User: The target is a glutaredoxin domain-containing protein from Protostomia.

Target sequence: MGGAKDFVDGLINNRKVVVFSKSQCSYCHKAKAVLEGQQIKPGAMEWVDIDGRPDCSEIQDYMKVLTGARSVPRVFINGKFFGGGDDTVAASKNGKLAQLLKEAQAV

Starting antibody Fv, each chain numbered sequentially: VH: EVKLVESGGGLVAPGGSLKLSCAASGFSFSYFRMSWVRQTPEKRLEWVAYIMGSGDWIYYPDTVKGRFTISRDNAKNTLYLQMSSLKSEDTAIYYCIREIIASKYWGQGTTLTVSS VL: DVLMTQTPLSLPVSLGDQASISCRSSQTLSGYWLLIQLEWYLQKPGQSPKLLIYRASIRASGVPDRFSGSGSGTDFTLKISRVEAEDLGVYYCFQDSYTSYTFGGGTKLEIK

Here is the predicted structure of the unmutated complex.
């Protein structure tokens, strides 16, 4: 996990919003559509497709350490785990996502 | 091995200025949010600034906003705190912090005394 | 800002006693997050604070299992099942659930 841990830590601590994703994941596409609708500042969000990476499994192992699950998407806001795809969609509908993004200065 | 070494503390008169430095080594400095935390003589801890790895996003509480400036030089792996208009209540040990999920690495601290 | 209130301010104990320290926040610390953003620190004389517990209940690496954390919402507790001399010092709770990060006022664990 050394290289994968450093990669993940470096991303989540350097962007206001970071999403770990796989290219064929339908919940990832739904989360992306929701997040893109939030008018996030240029450069504030990093979208990472991990399925083409040689360390994909190691990244998912570290996701389990950080979040309790290997599944994608994994959404991090302000360096903290926010939720998966269902959580992100629900948070957009109830206003929590917009509020958190404003407090994180991501919008 | 992660190292954070603060320097630049000292004795300053009220209204004066001082710049603290924190030299970082043993990790990819630009990948991490960095912070300054101070501890008063009464042993109270106060988070006084943080800055994202890129330097783009910075936070200050109202107690220091307008008087303190956090900055970083990612080429030199160094974090700074420029302090001005110093008050007696700014007297504290100032710690440099590397912030990560589930852990924060603290330096050993450098002492600022504001006294006439 | 989130106010963090610790009680007691001073906790005199005998070695081998159980100790319990309370931290109450003015706002829920799970807020927008799936995971609770509450930490406990111990500061021994002459040292910087060291992390004991994160996410309210998870011991940091190398922390003995006599330390345990619990709580949710606004009410949190740190327990030490059998106090040892190395446990003496000042304990702080800390929240980073919001953009303004705040510490509790501290609890001094000391010998009766």
């Amino acid at each position: 996990m050394g290289g994968a841990k450093d990669f993940v830590d470096g991303l989540i601590n350097n962007r206001k919003v970071v999403v770990f994703s796989k290219s064929q994941c339908s919940y990832c596409h739904k989360a992306k559509a929701v997040l893109e609708g939030q008018q996030i500042k240029p450069g504030a969000m990093e979208w990472v497709d991990i399925d083409g990476r040689p360390d994909c499994s190691e990244i998912q192992d570290y996701m389990k350490v950080l979040t309790g699950a290997r599944s994608v998407p994994r959404v991090f806001i302000n360096g903290k785990f926010f939720g998966g795809g269902d959580d992100t969609v629900a948070a957009s509908k109830n206003g929590k996502l917009a509020q958190l993004l404003k407090e994180a200065q991501a919008v | 091995e992660v190292k954070l070494v603060e320097s630049g503390g000292g004795l300053v008169a009220p209204g004066g200025s001082l710049k603290l430095s924190c030299a970082a080594s043993g990790f990819s400095f630009s990948y991490f949010r960095m912070s300054w935390v101070r501890q008063t003589p009464e042993k109270r801890l106060e988070w006084v600034a943080y800055i994202m790895g890129s330097g783009d996003w910075i936070y200050y509480p109202d107690t220091v906003k307008g008087r303190f400036t956090i900055s970083r030089d990612n080429a030199k792996n160094t974090l700074y705190l420029q302090m001005s208009s110093l008050k007696s209540e700014d007297t504290a040990i100032y710690y440099c912090i590397r912030e990560i999920i589930a852990s924060k690495y603290w330096g050993q601290g450098t002492t600022l005394t504001v006294s006439s | 800002d989130v106010l963090m209130t610790q009680t007691p301010l001073s906790l005199p104990v005998s070695l081998g006693d159980q100790a319990s320290i309370s931290c109450r926040s003015s706002q829920t610390l799970s807020g927008y997050w799936l995971l609770i953003q509450l930490e406990w620190y111990l500061q021994k004389p002459g040292q910087s604070p060291k992390l004991l517990i994160y996410r309210a209940s998870i011991r940091a690496s190398g922390v003995p299992d006599r330390f345990s954390g619990s709580g949710s919402g606004t009410d949190f507790t740190l327990k030490i099942s059998r106090v040892e001399a190395e446990d003496l010092g000042v304990y702080y709770c800390f929240q980073d659930s919001y953009t303004s990060y705040t510490f509790g006022g501290g609890t001094k664990l000391e010998i009766k």

Advisor: The structures and binding effects here are model predictions, so experiments might show something different.

User: Consider heavy-chain G to T at position 53 with light-chain L to Y at position 34. G53 grazes target N13 and N14, and L34 rests against target F81 and D87. Does this raise, lower or preserve binding?

Advisor: It lowers predicted binding sharply, so the starting design remains the parent sequence. No reliable bound structure emerges. Either larger side chain might crowd the interface.

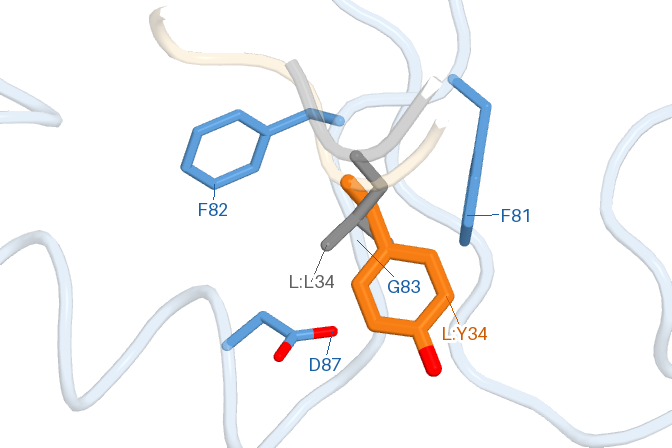
Light-chain L to Y at position 34 near target F81 and D87, with the old side chain gray, the new one orange and target residues blue. These views use one predicted model apiece and draw its polar contacts as dashes; the text counts only contacts that most of the models share.

User: Tell me whether heavy-chain I to N at position 100 tends to improve or spoil binding. I100 has no stable target contact.

Advisor: It tends to improve predicted binding, and becomes part of the parent sequence. N100 hydrogen-bonds to target D9, while light-chain Y101 gains a bond to target K80. An amide probably suits this acidic neighbor better than a hydrocarbon does.

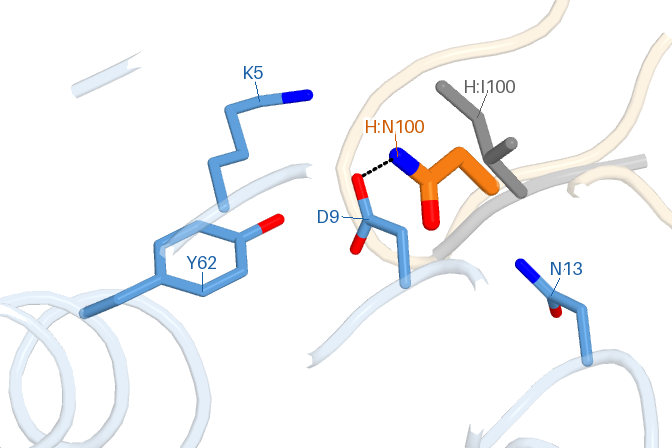
Heavy-chain I to N at position 100, near target D9 and N13.

User: Would you expect heavy-chain Y to F at position 50 with S to D at position 54 to loosen the hold? Y50 hydrogen-bonds to target N78, and the S54 backbone to target N14.

Advisor: Yes, the modelled hold loosens, so neither is kept. D54 retains the backbone bond, but F50, lacking a hydroxyl, only brushes N78. That lost bond is a plausible cause, though the pairing leaves it uncertain.

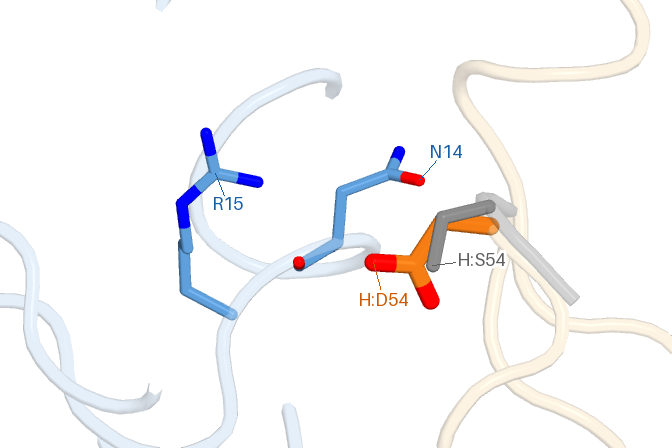
Heavy-chain S to D at position 54, near target N14 and R15.

User: Take heavy-chain M to Y at position 52 with light-chain Q to Y at position 37. M52 touches target N13, R15 and K16, and Q37 touches target K80. Does binding rise, fall or hold?

Advisor: It rises in the prediction, and both enter the parent sequence. Y52 adds contact with target N14 and a hydrogen bond to target N78. Y37 stays against K80 and bonds to the target's F81 backbone. Each tyrosine offers a broad ring and a hydroxyl, so either or both may help.

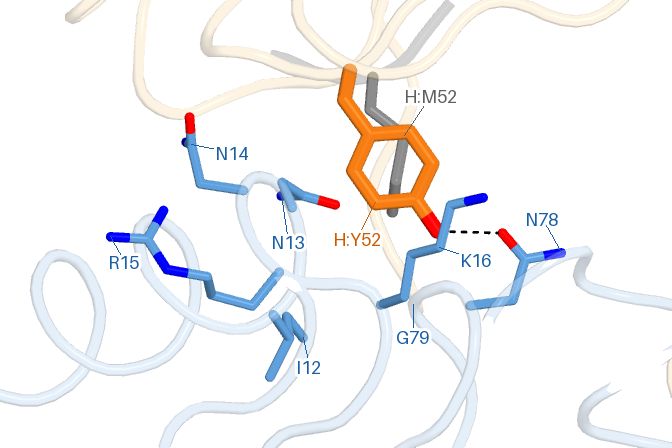
Heavy-chain M to Y at position 52, near target N13 through K16 and N78.

User: Does heavy-chain Y to N at position 52 improve or spoil binding? Y52 spans target N13 through K16 and bonds to target N78.

Advisor: It spoils predicted binding, so Y52 stays. N52 only skims N13 and N14, and heavy-chain Y50 also loses its N78 bond. Polarity alone seems insufficient without the reach of methionine or tyrosine.

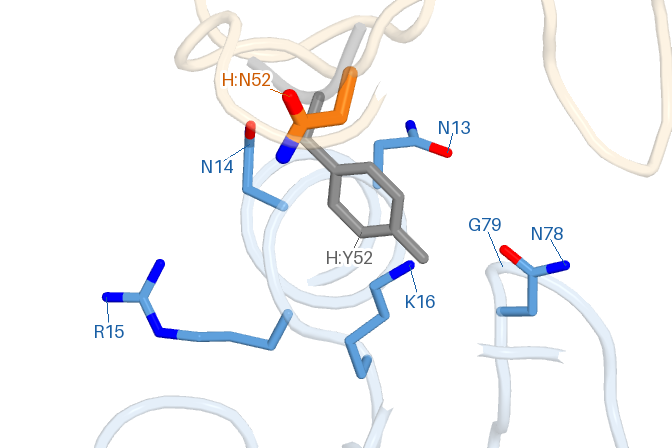
Heavy-chain Y to N at position 52, near target N13 through K16 and N78.

User: Would heavy-chain Y to N at position 31 with light-chain W to T at position 33 loosen the hold? Y31 touches target D6 and G10, and its backbone bonds to target N13. W33 lies against target I77, K80, F81, F82 and L100.

Advisor: No, it is predicted to tighten, and the parent sequence takes both. N31 keeps the G10 contact and backbone bond, while T33 makes only glancing contact. Light-chain L34 now meets target F81 and G83, and light-chain D96 settles against K80. Shedding bulk may let neighbors seat better, though neither substitution can be credited alone.

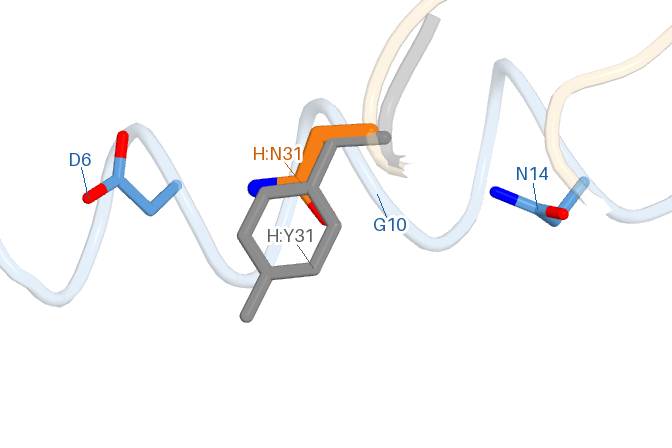
Heavy-chain Y to N at position 31, near target D6, G10 and N14.

User: Consider light-chain L to P at position 34. L34 touches target F81, G83 and D87, and shares a backbone hydrogen bond with target F82. Is binding raised, lowered or preserved?

Advisor: It is roughly preserved in the model, and L34 stays. Proline loses the backbone bond and D87 contact but nestles against F81, F82 and G83. Compact nonpolar contact may be enough here.

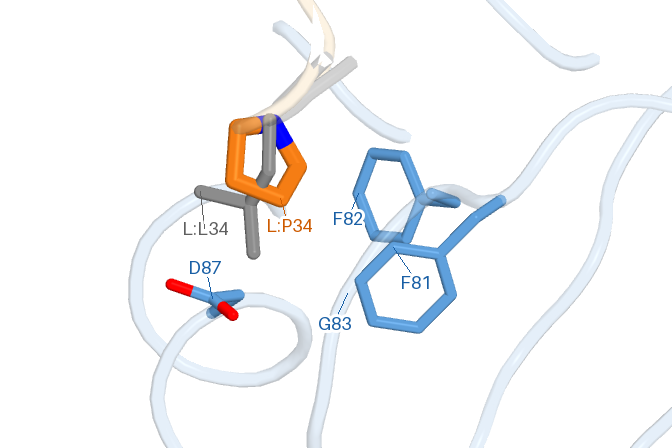
Light-chain L to P at position 34, near target F81, F82, G83 and D87.

User: Tell me whether heavy-chain G to E at position 55 with I to A at position 101 helps or harms binding. G55 has no lasting contact, while I101 sits among target I12, L66, F76 and K80.

Advisor: It harms predicted binding, and both are dropped. E55 finds no partner, A101 makes only faint contact, and heavy-chain N100 loses a bond to target N13. Alanine probably underfills this largely hydrophobic patch, although E55 may contribute.

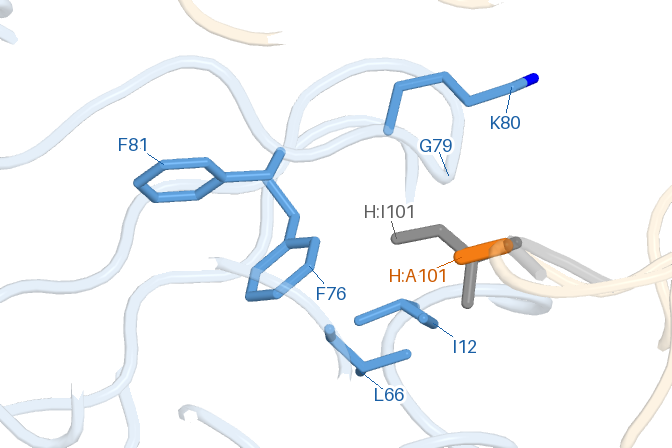
Heavy-chain I to A at position 101, near target I12, L66, F76 and K80.

User: Would you expect light-chain Y to T at position 32 with D to Y at position 96 to weaken the hold? Y32 bonds to target Q99 and also touches target L100 and E103. D96 forms a salt bridge with target K80.

Advisor: Yes, the computed hold weakens, so neither is adopted. T32 scarcely reaches target F82 and L100, and Y96 touches K80 without pairing its charge. Losing the ring, the salt bridge or both could account for it.

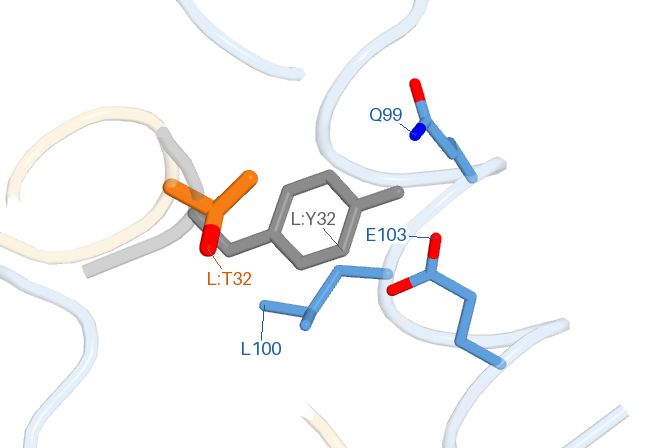
Light-chain Y to T at position 32, near target Q99, L100 and E103.

User: Now take light-chain Y to W at position 32, replacing that same contact with target Q99, L100 and E103. Does binding rise, fall or hold?

Advisor: It holds about level in the prediction, so Y32 remains. W32 lies against Q99 and L100 without the hydrogen bond or E103 contact, suggesting that a broad aromatic face can suffice.

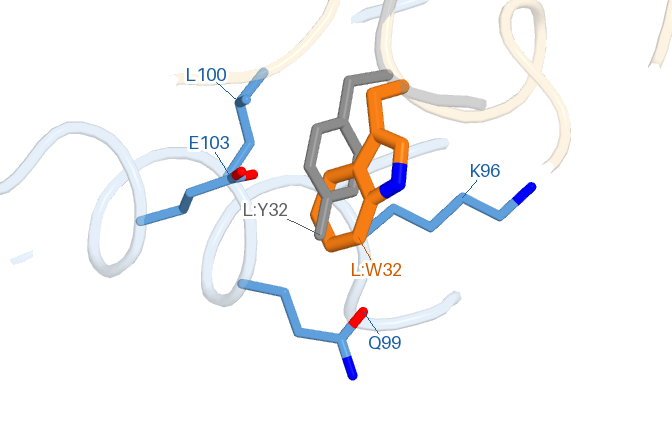
Light-chain Y to W at position 32, near target Q99, L100 and E103.

User: Does heavy-chain Y to N at position 59 with light-chain T to S at position 99 improve or spoil binding? Y59 brushes target Q105, while T99 touches target E103 and bonds to its backbone.

Advisor: It seems to do neither in the model, and the parent sequence stands. N59 is just as peripheral, and S99 keeps the bond. Threonine's extra methyl appears dispensable.

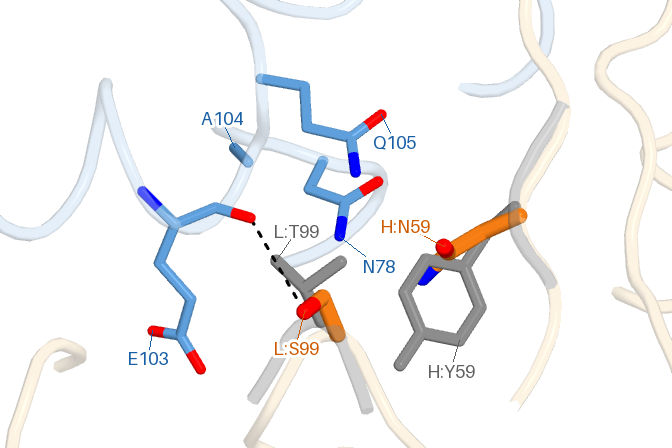
Heavy-chain Y to N at position 59 and light-chain T to S at position 99, near target E103 and Q105.

User: Would heavy-chain W to F at position 57 with light-chain Y to R at position 101 loosen the hold? W57 covers target K16, K41 and A44, and Y101 grazes target K80.

Advisor: Yes, it is predicted to loosen, so both are discarded. F57 retains only K16, R101 has no stable contact, and heavy-chain Y50 and N100 lose bonds to target N78 and N13. The smaller ring may cover too little, or arginine may be unwelcome near K80.

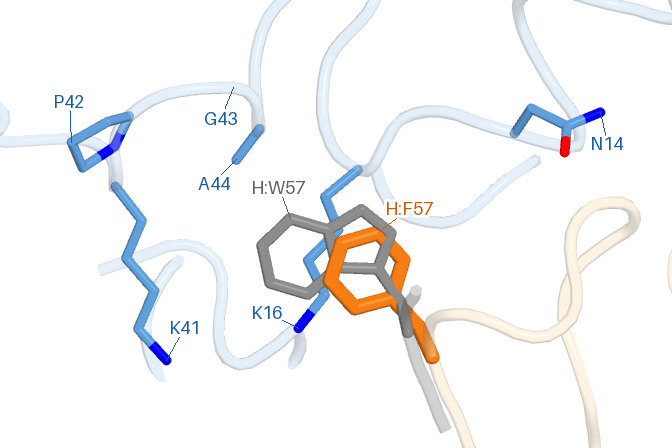
Heavy-chain W to F at position 57, near target K16, K41 and A44.

User: Consider light-chain Y to H at position 37 with R to E at position 55. Y37 touches target K80 and bonds to the target's F81 backbone, while R55 skims target V65 and L66. What happens to binding?

Advisor: Predicted binding falls sharply, and neither is kept. H37 preserves tyrosine's contacts, and E55 remains marginal. Heavy-chain Y52 and W57 lose some contacts while other residues gain some, which does not explain so large a drop.

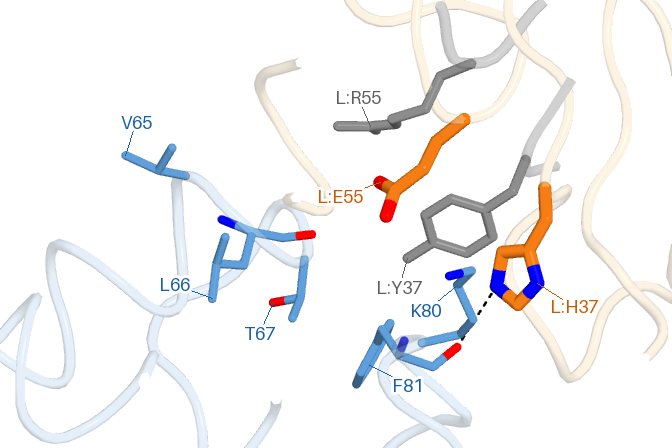
Light-chain Y to H at position 37 and R to E at position 55, near target L66, K80 and F81.

User: Tell me whether heavy-chain G to Y at position 53 with I to F at position 101 improves or spoils binding. G53 shares a backbone bond with target N13, and I101 contacts target I12, L66, F76 and K80.

Advisor: It spoils predicted binding severely, leaving the parent sequence unchanged. The model finds no convincing bound arrangement. Both replacements of G53 accompany this result, hinting at little room there, but neither occurs alone, and F101 could also be too bulky.

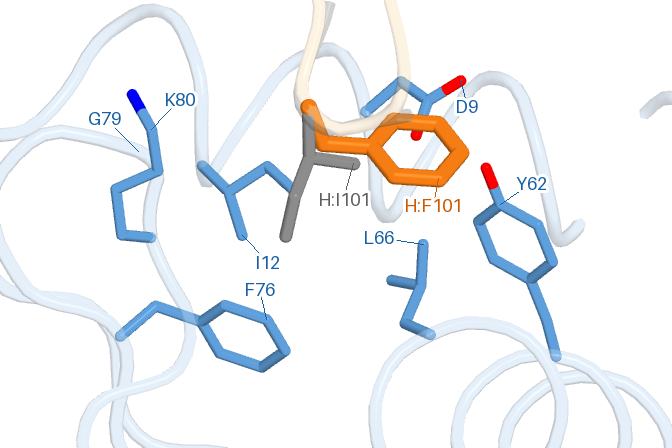
Heavy-chain I to F at position 101, near target I12, L66, F76 and K80.

User: Would you expect light-chain Y to E at position 37 to loosen the hold? Y37 still engages target K80 and the F81 backbone.

Advisor: Yes, the modelled hold loosens, so Y37 stays. E37 touches K80 without forming a salt bridge, the F81 bond disappears, and light-chain L34 loses target G83. Tyrosine's reach and hydrogen bond seem more useful than a negative charge.

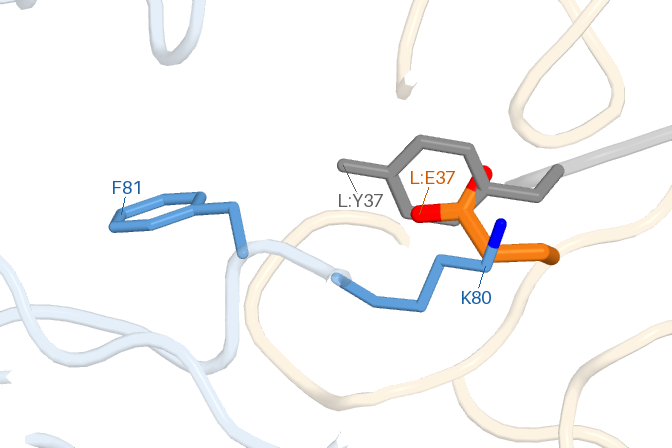
Light-chain Y to E at position 37, near target K80 and F81.

User: Consider heavy-chain Y to S at position 50, where Y50 bonds to target N78. Does it raise, lower or preserve binding?

Advisor: It lowers predicted binding, and Y50 is retained. S50 makes no consistent contact. Together with the phenylalanine step, this suggests the position needs a hydroxyl held far enough out to reach N78.

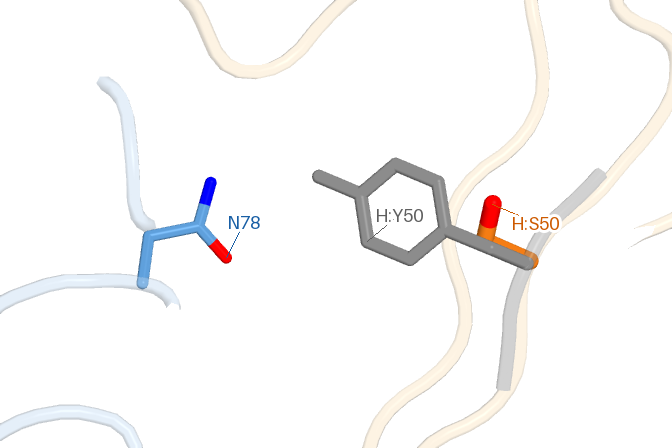
Heavy-chain Y to S at position 50, near target N78.

User: Which design is best overall, and what does this target want?

Advisor: The best carries heavy-chain N31, Y52 and N100 with light-chain T33 and Y37. It has a confidently modelled interface and is predicted to bind far better than the start.

Final sequence: VH: EVKLVESGGGLVAPGGSLKLSCAASGFSFSNFRMSWVRQTPEKRLEWVAYIYGSGDWIYYPDTVKGRFTISRDNAKNTLYLQMSSLKSEDTAIYYCIRENIASKYWGQGTTLTVSS VL: DVLMTQTPLSLPVSLGDQASISCRSSQTLSGYTLLIYLEWYLQKPGQSPKLLIYRASIRASGVPDRFSGSGSGTDFTLKISRVEAEDLGVYYCFQDSYTSYTFGGGTKLEIK

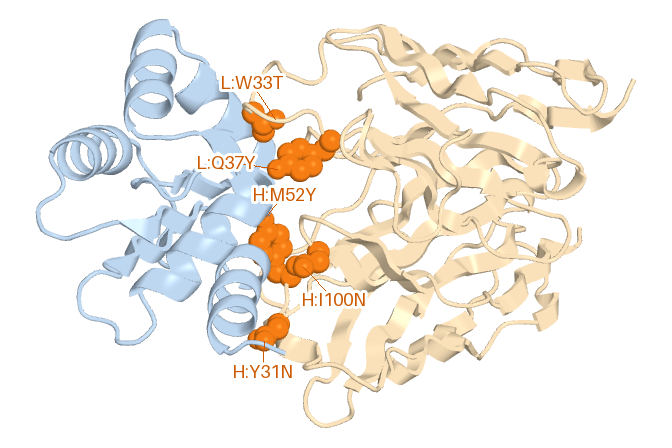
The final complex, with the target pale blue, the binder pale orange and side chains that differ from the start as orange spheres.

On the heavy chain, the predictions favor an amide at 100 for target D9 and N13, and tyrosines at 50 and 52 for target N78. Paired steps more tentatively support glycine at 53, tryptophan at 57 over target K16, K41 and A44, and a medium hydrophobic residue at 101 for target I12, L66 and F76.

On the light chain, they favor tyrosine at 37 for target K80 and F81, and leucine or proline at 34 beside F81. Less certainly, they favor an aromatic at 32 against target Q99 and L100, a small residue at 33, and aspartate at 96 for K80.

They argue against short side chains at heavy-chain 50 and 52 and glutamate at light-chain 37. They also caution against adding bulk at heavy-chain 53 or 101 or light-chain 34, and against combining light-chain H37 with E55.